# Editing a minibinder against a Streptomyces DUF3168 protein

The surface this binder covers, on a DUF3168 domain-containing protein from Streptomyces, centers on a helix rich in leucines and threonines. On one side, a short strand runs into a loop. On the other, a tyrosine, a valine and a proline extend the nonpolar patch, and charged residues dot the rim.

Target sequence: MPAPAVRFPDATLLATTYLRPLLAPVHVGSEVPRERPPEMVLLRRLGGPRRNAIVDNARLDVQVWAATDPRAAELAETARYHLARMPEYVPEVRVSAEETGPTLIPDAPSDVPRALMTVVLSVRGAVPTP

Starting binder, a 72-residue helical miniprotein: DEEEEIYRLFLIAAKQAGIPFPSEKEALEAFGDFLEVLEDNGLREKFAEMSEDEKLELIRMYLRIVERIKGR

Predicted complex (target, then binder):
């Protein structure tokens, strides 16, 4: 059966739009830029089932890249702080729940500092008018 | 052209959201930031395929979020 008529805002777009001004001038997005910046926060949806016809539970992977481990950890904690407060500023997000807190896991091939975390955003859907 | 059409919708959405720009310079800067957000999320093609109403809703959502952050 096709999905219900309710449309869900792009959870990744909501999160990146929210974080981008808060972490400026750090790159925030879901795509690695053509020219890789020294610091970036990348968000990607890993799944998360729709809870019901009007709520989408989006599980987001958050990767924080920086020049040093301490900076990656600091930036990750800043992102963690802001994501937890997201429902206060983004009404489409009803709940922001941390699944896994920031953990330093350098990129194995490059050894570039990186912190990883996951969050689940419960996003309210909208019913399109006929 | 396509970018001019998006800018037209951007201004319409801003008016609908009650977020007027003080000047054309600021409107163009905000528009550029919006286009960068679409690019940084890989959404340029998806956005182009949206209906006018869908485009306006997405822009309004974007502007409301940005405005709320600025008001902190």

All structures and binding changes here are a computer model's predictions, not laboratory observations.

The binder's helix 4 lies along the target's central helix. Its L58, M61, Y62, I65 and I69 together cover target L13, L14, T17, Y18, P21 and L22, while R68 and the terminal R72 reach target Y89. From helix 2, binder E36 and D40 form salt bridges with target R20, and N41 hydrogen-bonds to target T16 and S30. A script chooses the edits, applying each pair to the best design so far.

## Step 1: L43E and M61A

Predicted binding by the L43E, M61A variant trails that of the starting design. Binder L43, in helix 3, rests on target L13; glutamate gives that up and sits near the target's similarly negative D10. In helix 4, alanine is too short to keep methionine's hold on target L13 and L14. Both edits uncover nonpolar surface, so either could be responsible.

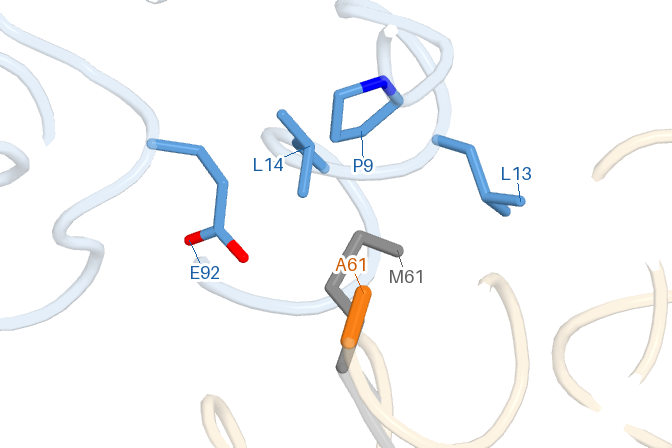
M61A near target P9, L13, L14 and E92, with the old side chain gray, the new one orange and the target's residues blue. Here and below, any dashes link polar atoms that lie close in one sampled model; the text counts only contacts that most of the models share.

## Step 2: G42L and I69V

In a word, the forecast for G42L with I69V is worse. Binder G42, in the loop after helix 2, only grazes the target, whereas leucine leans on target E31. The smaller V69 keeps target Y18, P21 and L22 but loses Y89. That loss may matter, or the loop may need glycine's freedom to bend.

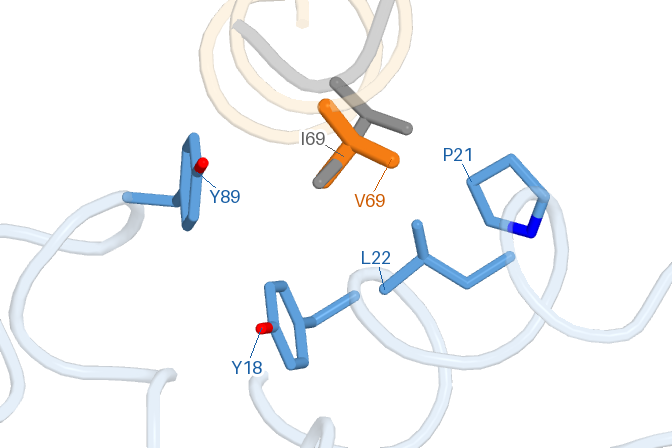
I69V with target Y18, P21, L22 and Y89.

## Step 3: D53E and I69V

With D53E and I69V, predicted binding comes out stronger than for the starting design. Binder position 53, in helix 4, has no lasting target contact with either acid, and V69 again gives up target Y89. The contacts don't explain the gain, though it makes G42L the likelier culprit in step 2. Both edits carry forward.

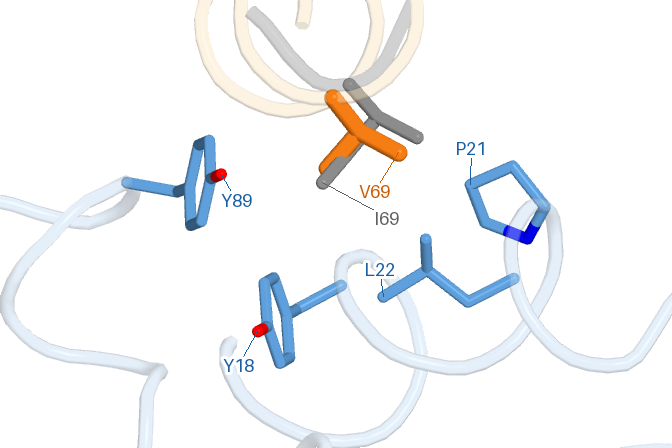
I69V beside target Y18, P21, L22 and Y89.

## Step 4: E39K and D40L

For E39K with D40L, the model expects binding to fall. Binder E39 only brushes target E31, and lysine finds no stable partner. Next door in helix 2, leucine keeps D40's contact with target H27 and its backbone hydrogen bonds to target S30 and E31, but cannot form the salt bridge to R20. Binder E36 and V37 also let go of that arginine, a plausible source of the drop.

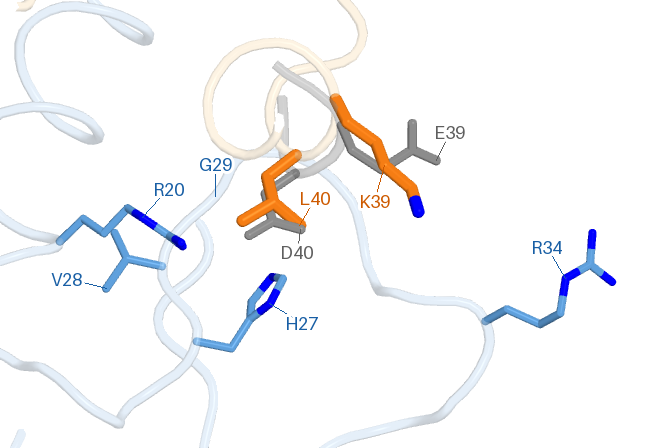
D40L and E39K with target R20, H27, V28, G29 and R34.

## Step 5: G42R and L43I

For the G42R, L43I variant, predicted binding shrinks sharply. Binder R42 gains a salt bridge to target E31, and I43 still touches target L13, which looks harmless. But binder N41 loses a hydrogen bond to target S30, and binder I65 slips off target L14. Reshaping this turn may cost more than a new charge pair repays.

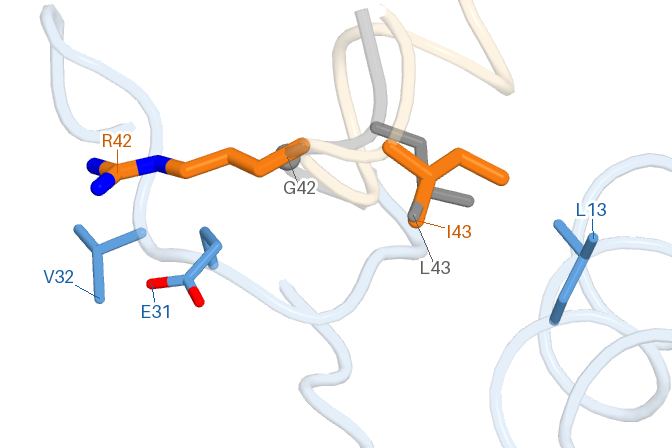
G42R and L43I with target L13, E31 and V32.

## Step 6: G42L and L58I

Modelled binding by the G42L, L58I variant falls far behind the best design so far. Binder L42 again leans on target E31, while I58, branched closer to the backbone than leucine, hardly reaches target L13. Binder N41 loses its hydrogen bonds to target S30. Every replacement of G42 has accompanied a decline, suggesting that the loop prefers glycine.

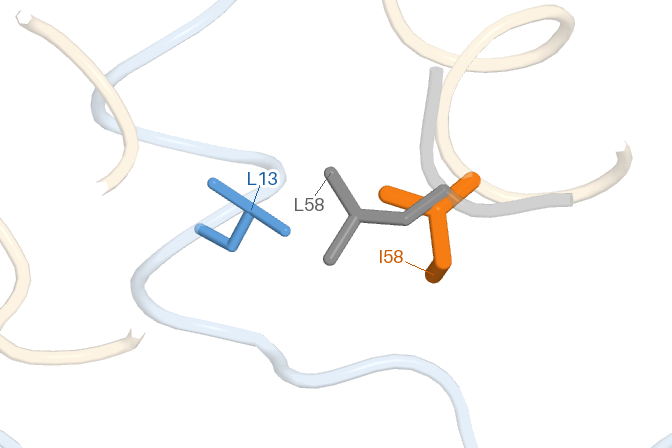
L58I beside target L13.

## Step 7: E36S and E54P

The model's one-word verdict on E36S with E54P is worse. Binder E36 pairs with target R20 and binder E54 with target R7, and the uncharged replacements give up both salt bridges. Proline also lacks the backbone NH that helices use for hydrogen bonding, so it may disturb helix 4.

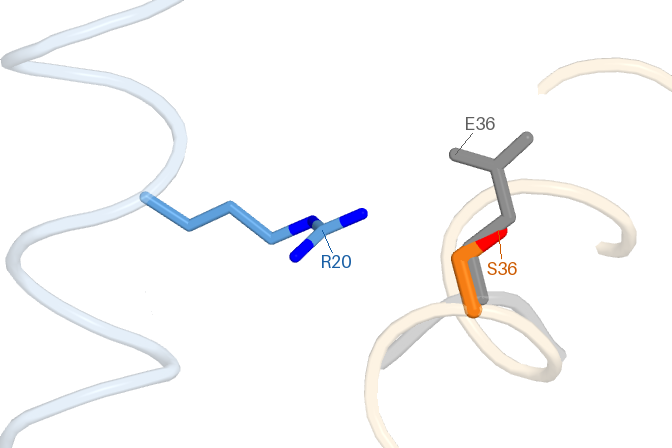
E36S beside target R20.

## Step 8: E36D and L43F

With E36D and L43F, computed binding is about equal to that of the best design so far. The shorter binder D36 loses the salt bridge to target R20. Phenylalanine at 43 covers target D10 as well as L13, though binder M61 comes off L13. Gains and losses may cancel, or the E36 bridge may matter little. Neither edit is kept.

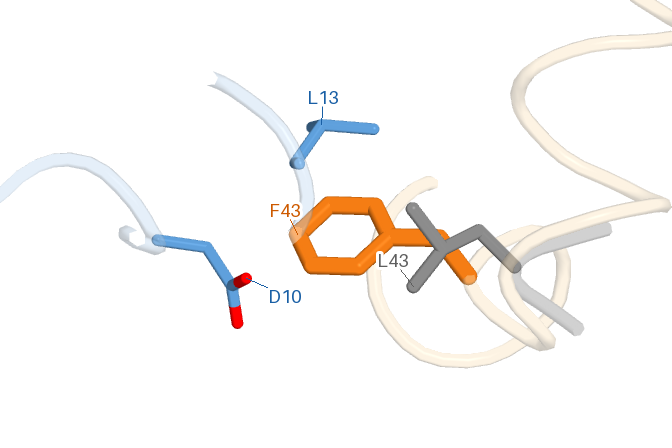
L43F with target D10 and L13.

## Step 9: N41D and R72H

For N41D with R72H, the model expects binding to fall steeply. Binder D41 still hydrogen-bonds to target T16 and S30, and H72 adds a hydrogen bond to target Y89, while binder E54 loses its bridge to target R7. These contacts don't readily explain so large a drop. One possibility is that a charge is costly to bury where neutral asparagine sat.

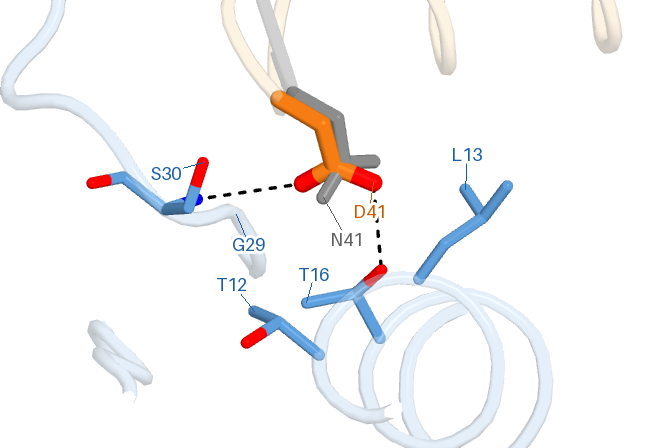
N41D among target T12, L13, T16, G29 and S30.

## Step 10: D40P and R72K

For the D40P, R72K variant, the expected strength of binding shrinks greatly. Proline at binder position 40 still touches target H27, but loses both the R20 salt bridge and the backbone bonds to target S30 and E31. Binder K72 leaves target Y89. The binder shifts position and its N41 comes away from target T16, as might happen if proline distorts the end of helix 2.

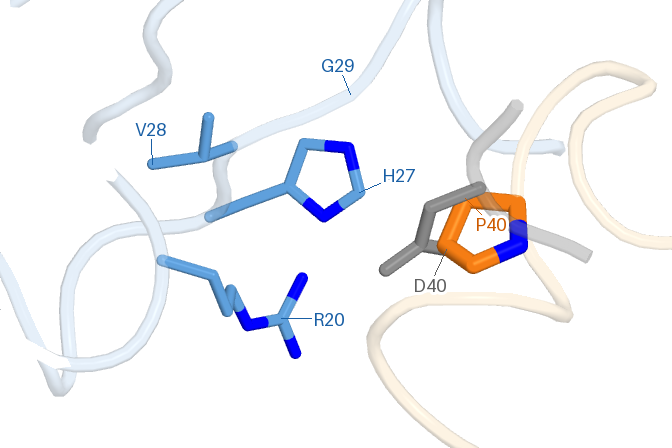
D40P with target R20, H27, V28 and G29.

## Step 11: N41E and M61I

Predicted binding by the N41E, M61I variant lags far behind the best design so far. The model cannot place this binder reliably, so there are no new contacts to interpret. Glutamate adds length and charge where binder N41 meets target T16 and S30, and isoleucine stiffens the side chain that covered target L13 and L14. Either could spoil the fit.

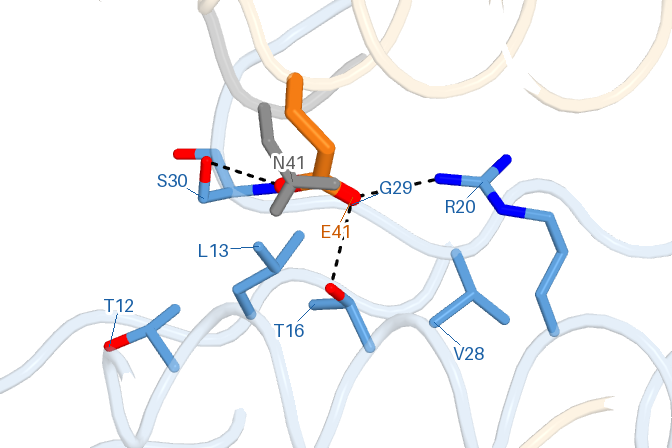
N41E with target T12, L13, T16, R20, V28, G29 and S30.

## Step 12: D40L and R72G

Summed up, the prediction for D40L with R72G is much worse. Binder L40 keeps the backbone bonds to target S30 and E31 but loses R20 and H27. Glycine at the binder's tail has no side chain to lay against target Y89. The fall is larger than with D40L in step 4, hinting that R72 contributes, although the partner edits differ.

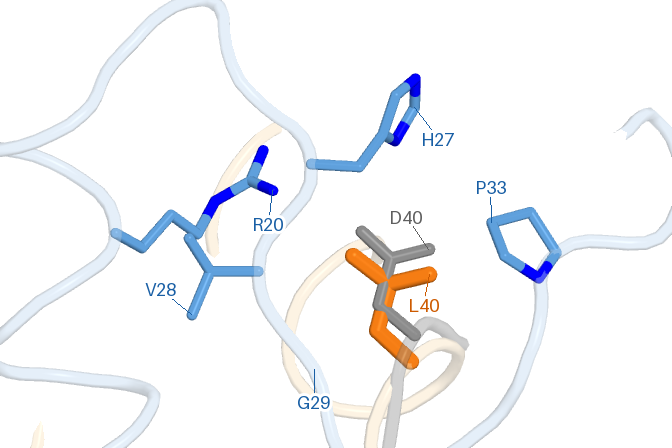
D40L with target R20, H27, V28, G29 and P33.

## Step 13: E39F and L58R

With E39F and L58R, predicted binding comes out far weaker. Contacts hardly change: binder position 39 still skims target E31, and R58 touches target L13 as leucine did. They leave the drop unexplained, but a charge against a leucine and an aromatic ring with little to cover are both plausible costs.

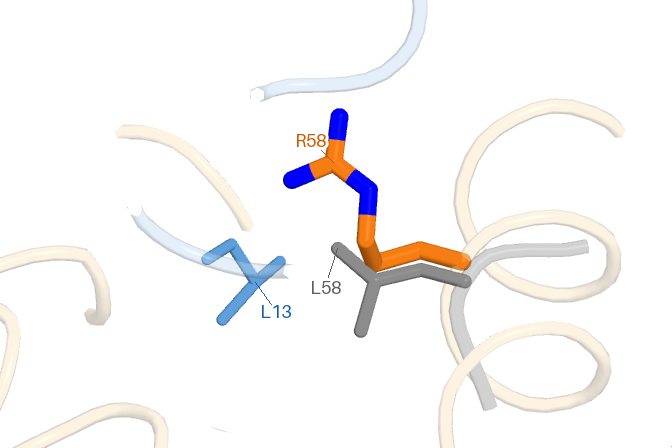
L58R beside target L13.

## Step 14: L58W and R68W

For L58W with R68W, the model expects binding to fall a long way. It finds no trustworthy arrangement for the complex. Before the edits, binder L58 touches target L13 and binder R68 touches target P91. Tryptophans at both points on helix 4 may be too bulky for it to lie flat.

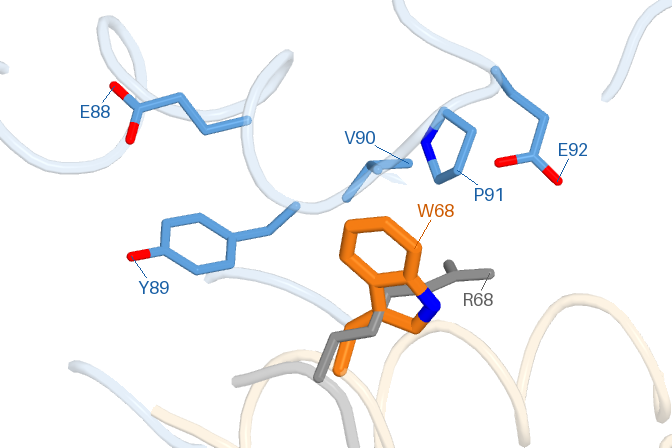
R68W with target E88, Y89, V90, P91 and E92.

## Step 15: L58I and K70L

For the L58I, K70L variant, the predicted strength of binding grows. Binder I58 again largely withdraws from target L13. At the far end of helix 4, where K70 had no lasting contact, leucine settles on target P21, a good nonpolar match. Binder E57 also gains a salt bridge to target R7, and M61 moves from target L13 to P9. The P21 contact is an appealing explanation, but it is not tested alone. Both edits carry forward.

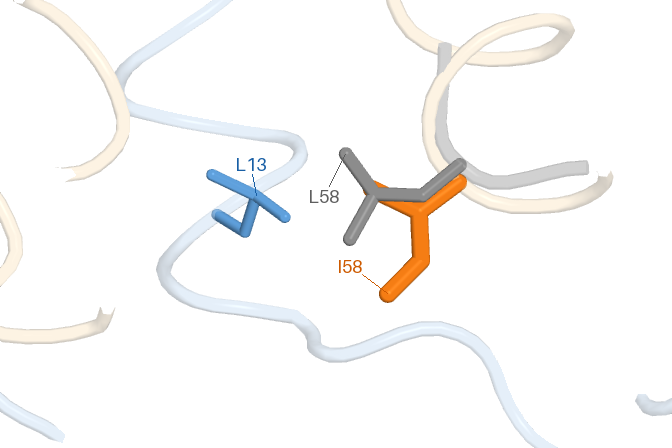
L58I next to target L13.

## Step 16: K25E and L35M

Computed binding by the K25E, L35M variant resembles that of the best design so far. Both positions lie in the binder's helix 2, and neither holds on to the target before or after, which fits the lack of effect. Binder M61 swaps target P9 for L13. Neither edit is kept.

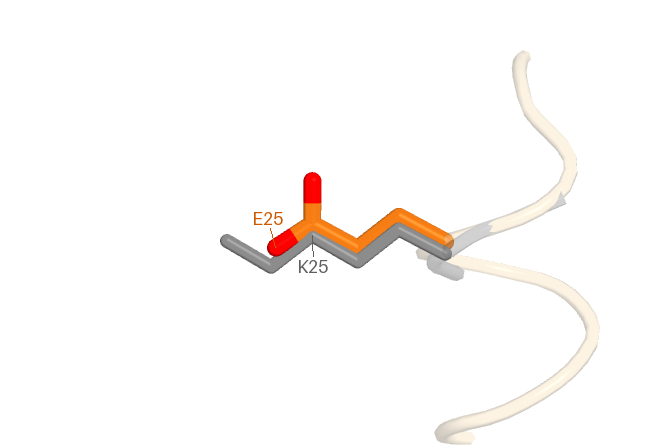
K25E, with no target residue near enough to be drawn.

## Step 17: D40E and E54D

If I had to give the prediction for D40E with E54D one word, it would be worse. Binder E40 retains aspartate's contacts, including the bridge to target R20, and binder position 54 only grazes target R7 either way. The contacts offer no explanation, though glutamate's extra length may fit less comfortably at 40.

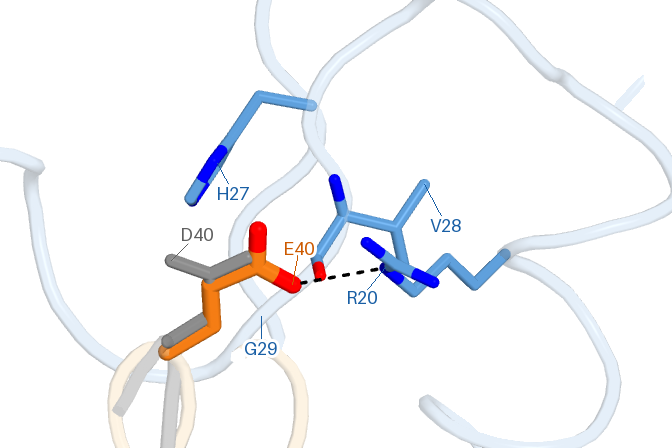
D40E with target R20, H27, V28 and G29.

## Step 18: G32K and E39K

With G32K and E39K, modelled binding comes out stronger than for the best design so far. Neither helix 2 lysine makes a firm target contact. Instead, binder D33 replaces E36 in pairing with target R20, and binder N41 and M61 pick up target L13. Lysine may steady the helix better than glycine at 32, and removing the acid at 39 may ease repulsion from target E31. Both edits carry forward.

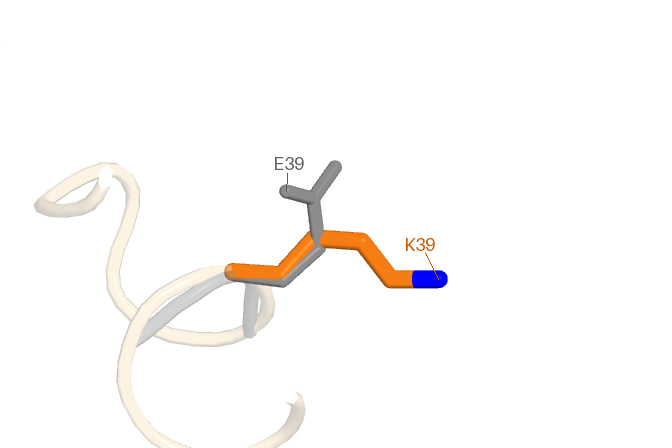
E39K, with no target residue close enough to be drawn.

## Step 19: L43E and E57Q

For L43E with E57Q, the model expects binding to drop sharply. Binder E43 stays on target L13 and gains a hydrogen bond to T16 and a salt bridge to R20. Meanwhile binder D33 loses that arginine, binder N41 loses a bond to target S30, and neutral Q57 gives up target R7. As in step 1, an acid beside target L13 accompanies a decline, perhaps because it is costly to strip of water.

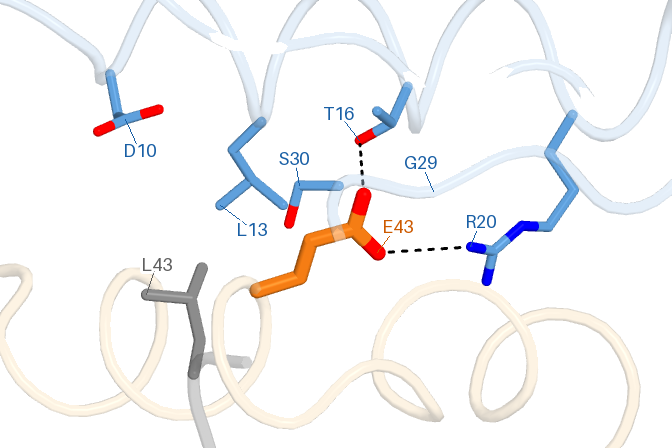
L43E with target D10, L13, T16, R20, G29 and S30.

## The resulting design

The best design overall comes from step 18 and carries G32K, E39K, D53E, L58I, I69V and K70L. It is predicted to bind far better than the start, and the model is confident of its interface.

Final sequence: DEEEEIYRLFLIAAKQAGIPFPSEKEALEAFKDFLEVLKDNGLREKFAEMSEEEKLEIIRMYLRIVERVLGR

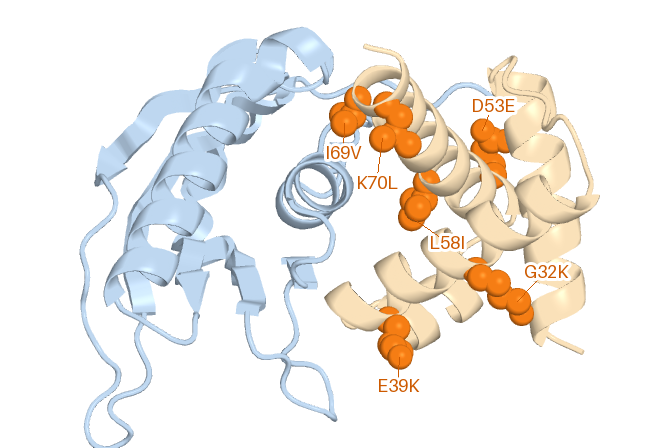
The whole final complex, with the target pale blue, the binder pale orange and side chains that differ from the start as orange spheres.

## What this target wants

Because edits come in pairs, these preferences are inferences. The predictions favor nonpolar cover for the target's central helix: binder L43 and M61 on L13, I65 on L14, T17 and Y18, and V69 and L70 around P21. Binder position 43 appears to tolerate phenylalanine and 58 isoleucine, while R68 and R72 rest on target Y89.

At the end of the binder's helix 2, they favor keeping D40, N41 and G42. The aspartate pairs with target R20 while its backbone bonds to S30 and E31, the neutral asparagine bonds to target T16 and S30, and the glycine probably permits the turn. Binder acids at 33 and 57 meet target R20 and R7, and lysines at 32 and 39 are favored as a pair.

The predictions argue against charges beside target L13, acids at binder position 41, prolines in the contacting helices and paired tryptophans on helix 4. They also caution against chasing new salt bridges at binder positions 42 and 43, where those gains come with lost contacts elsewhere and much weaker predicted binding.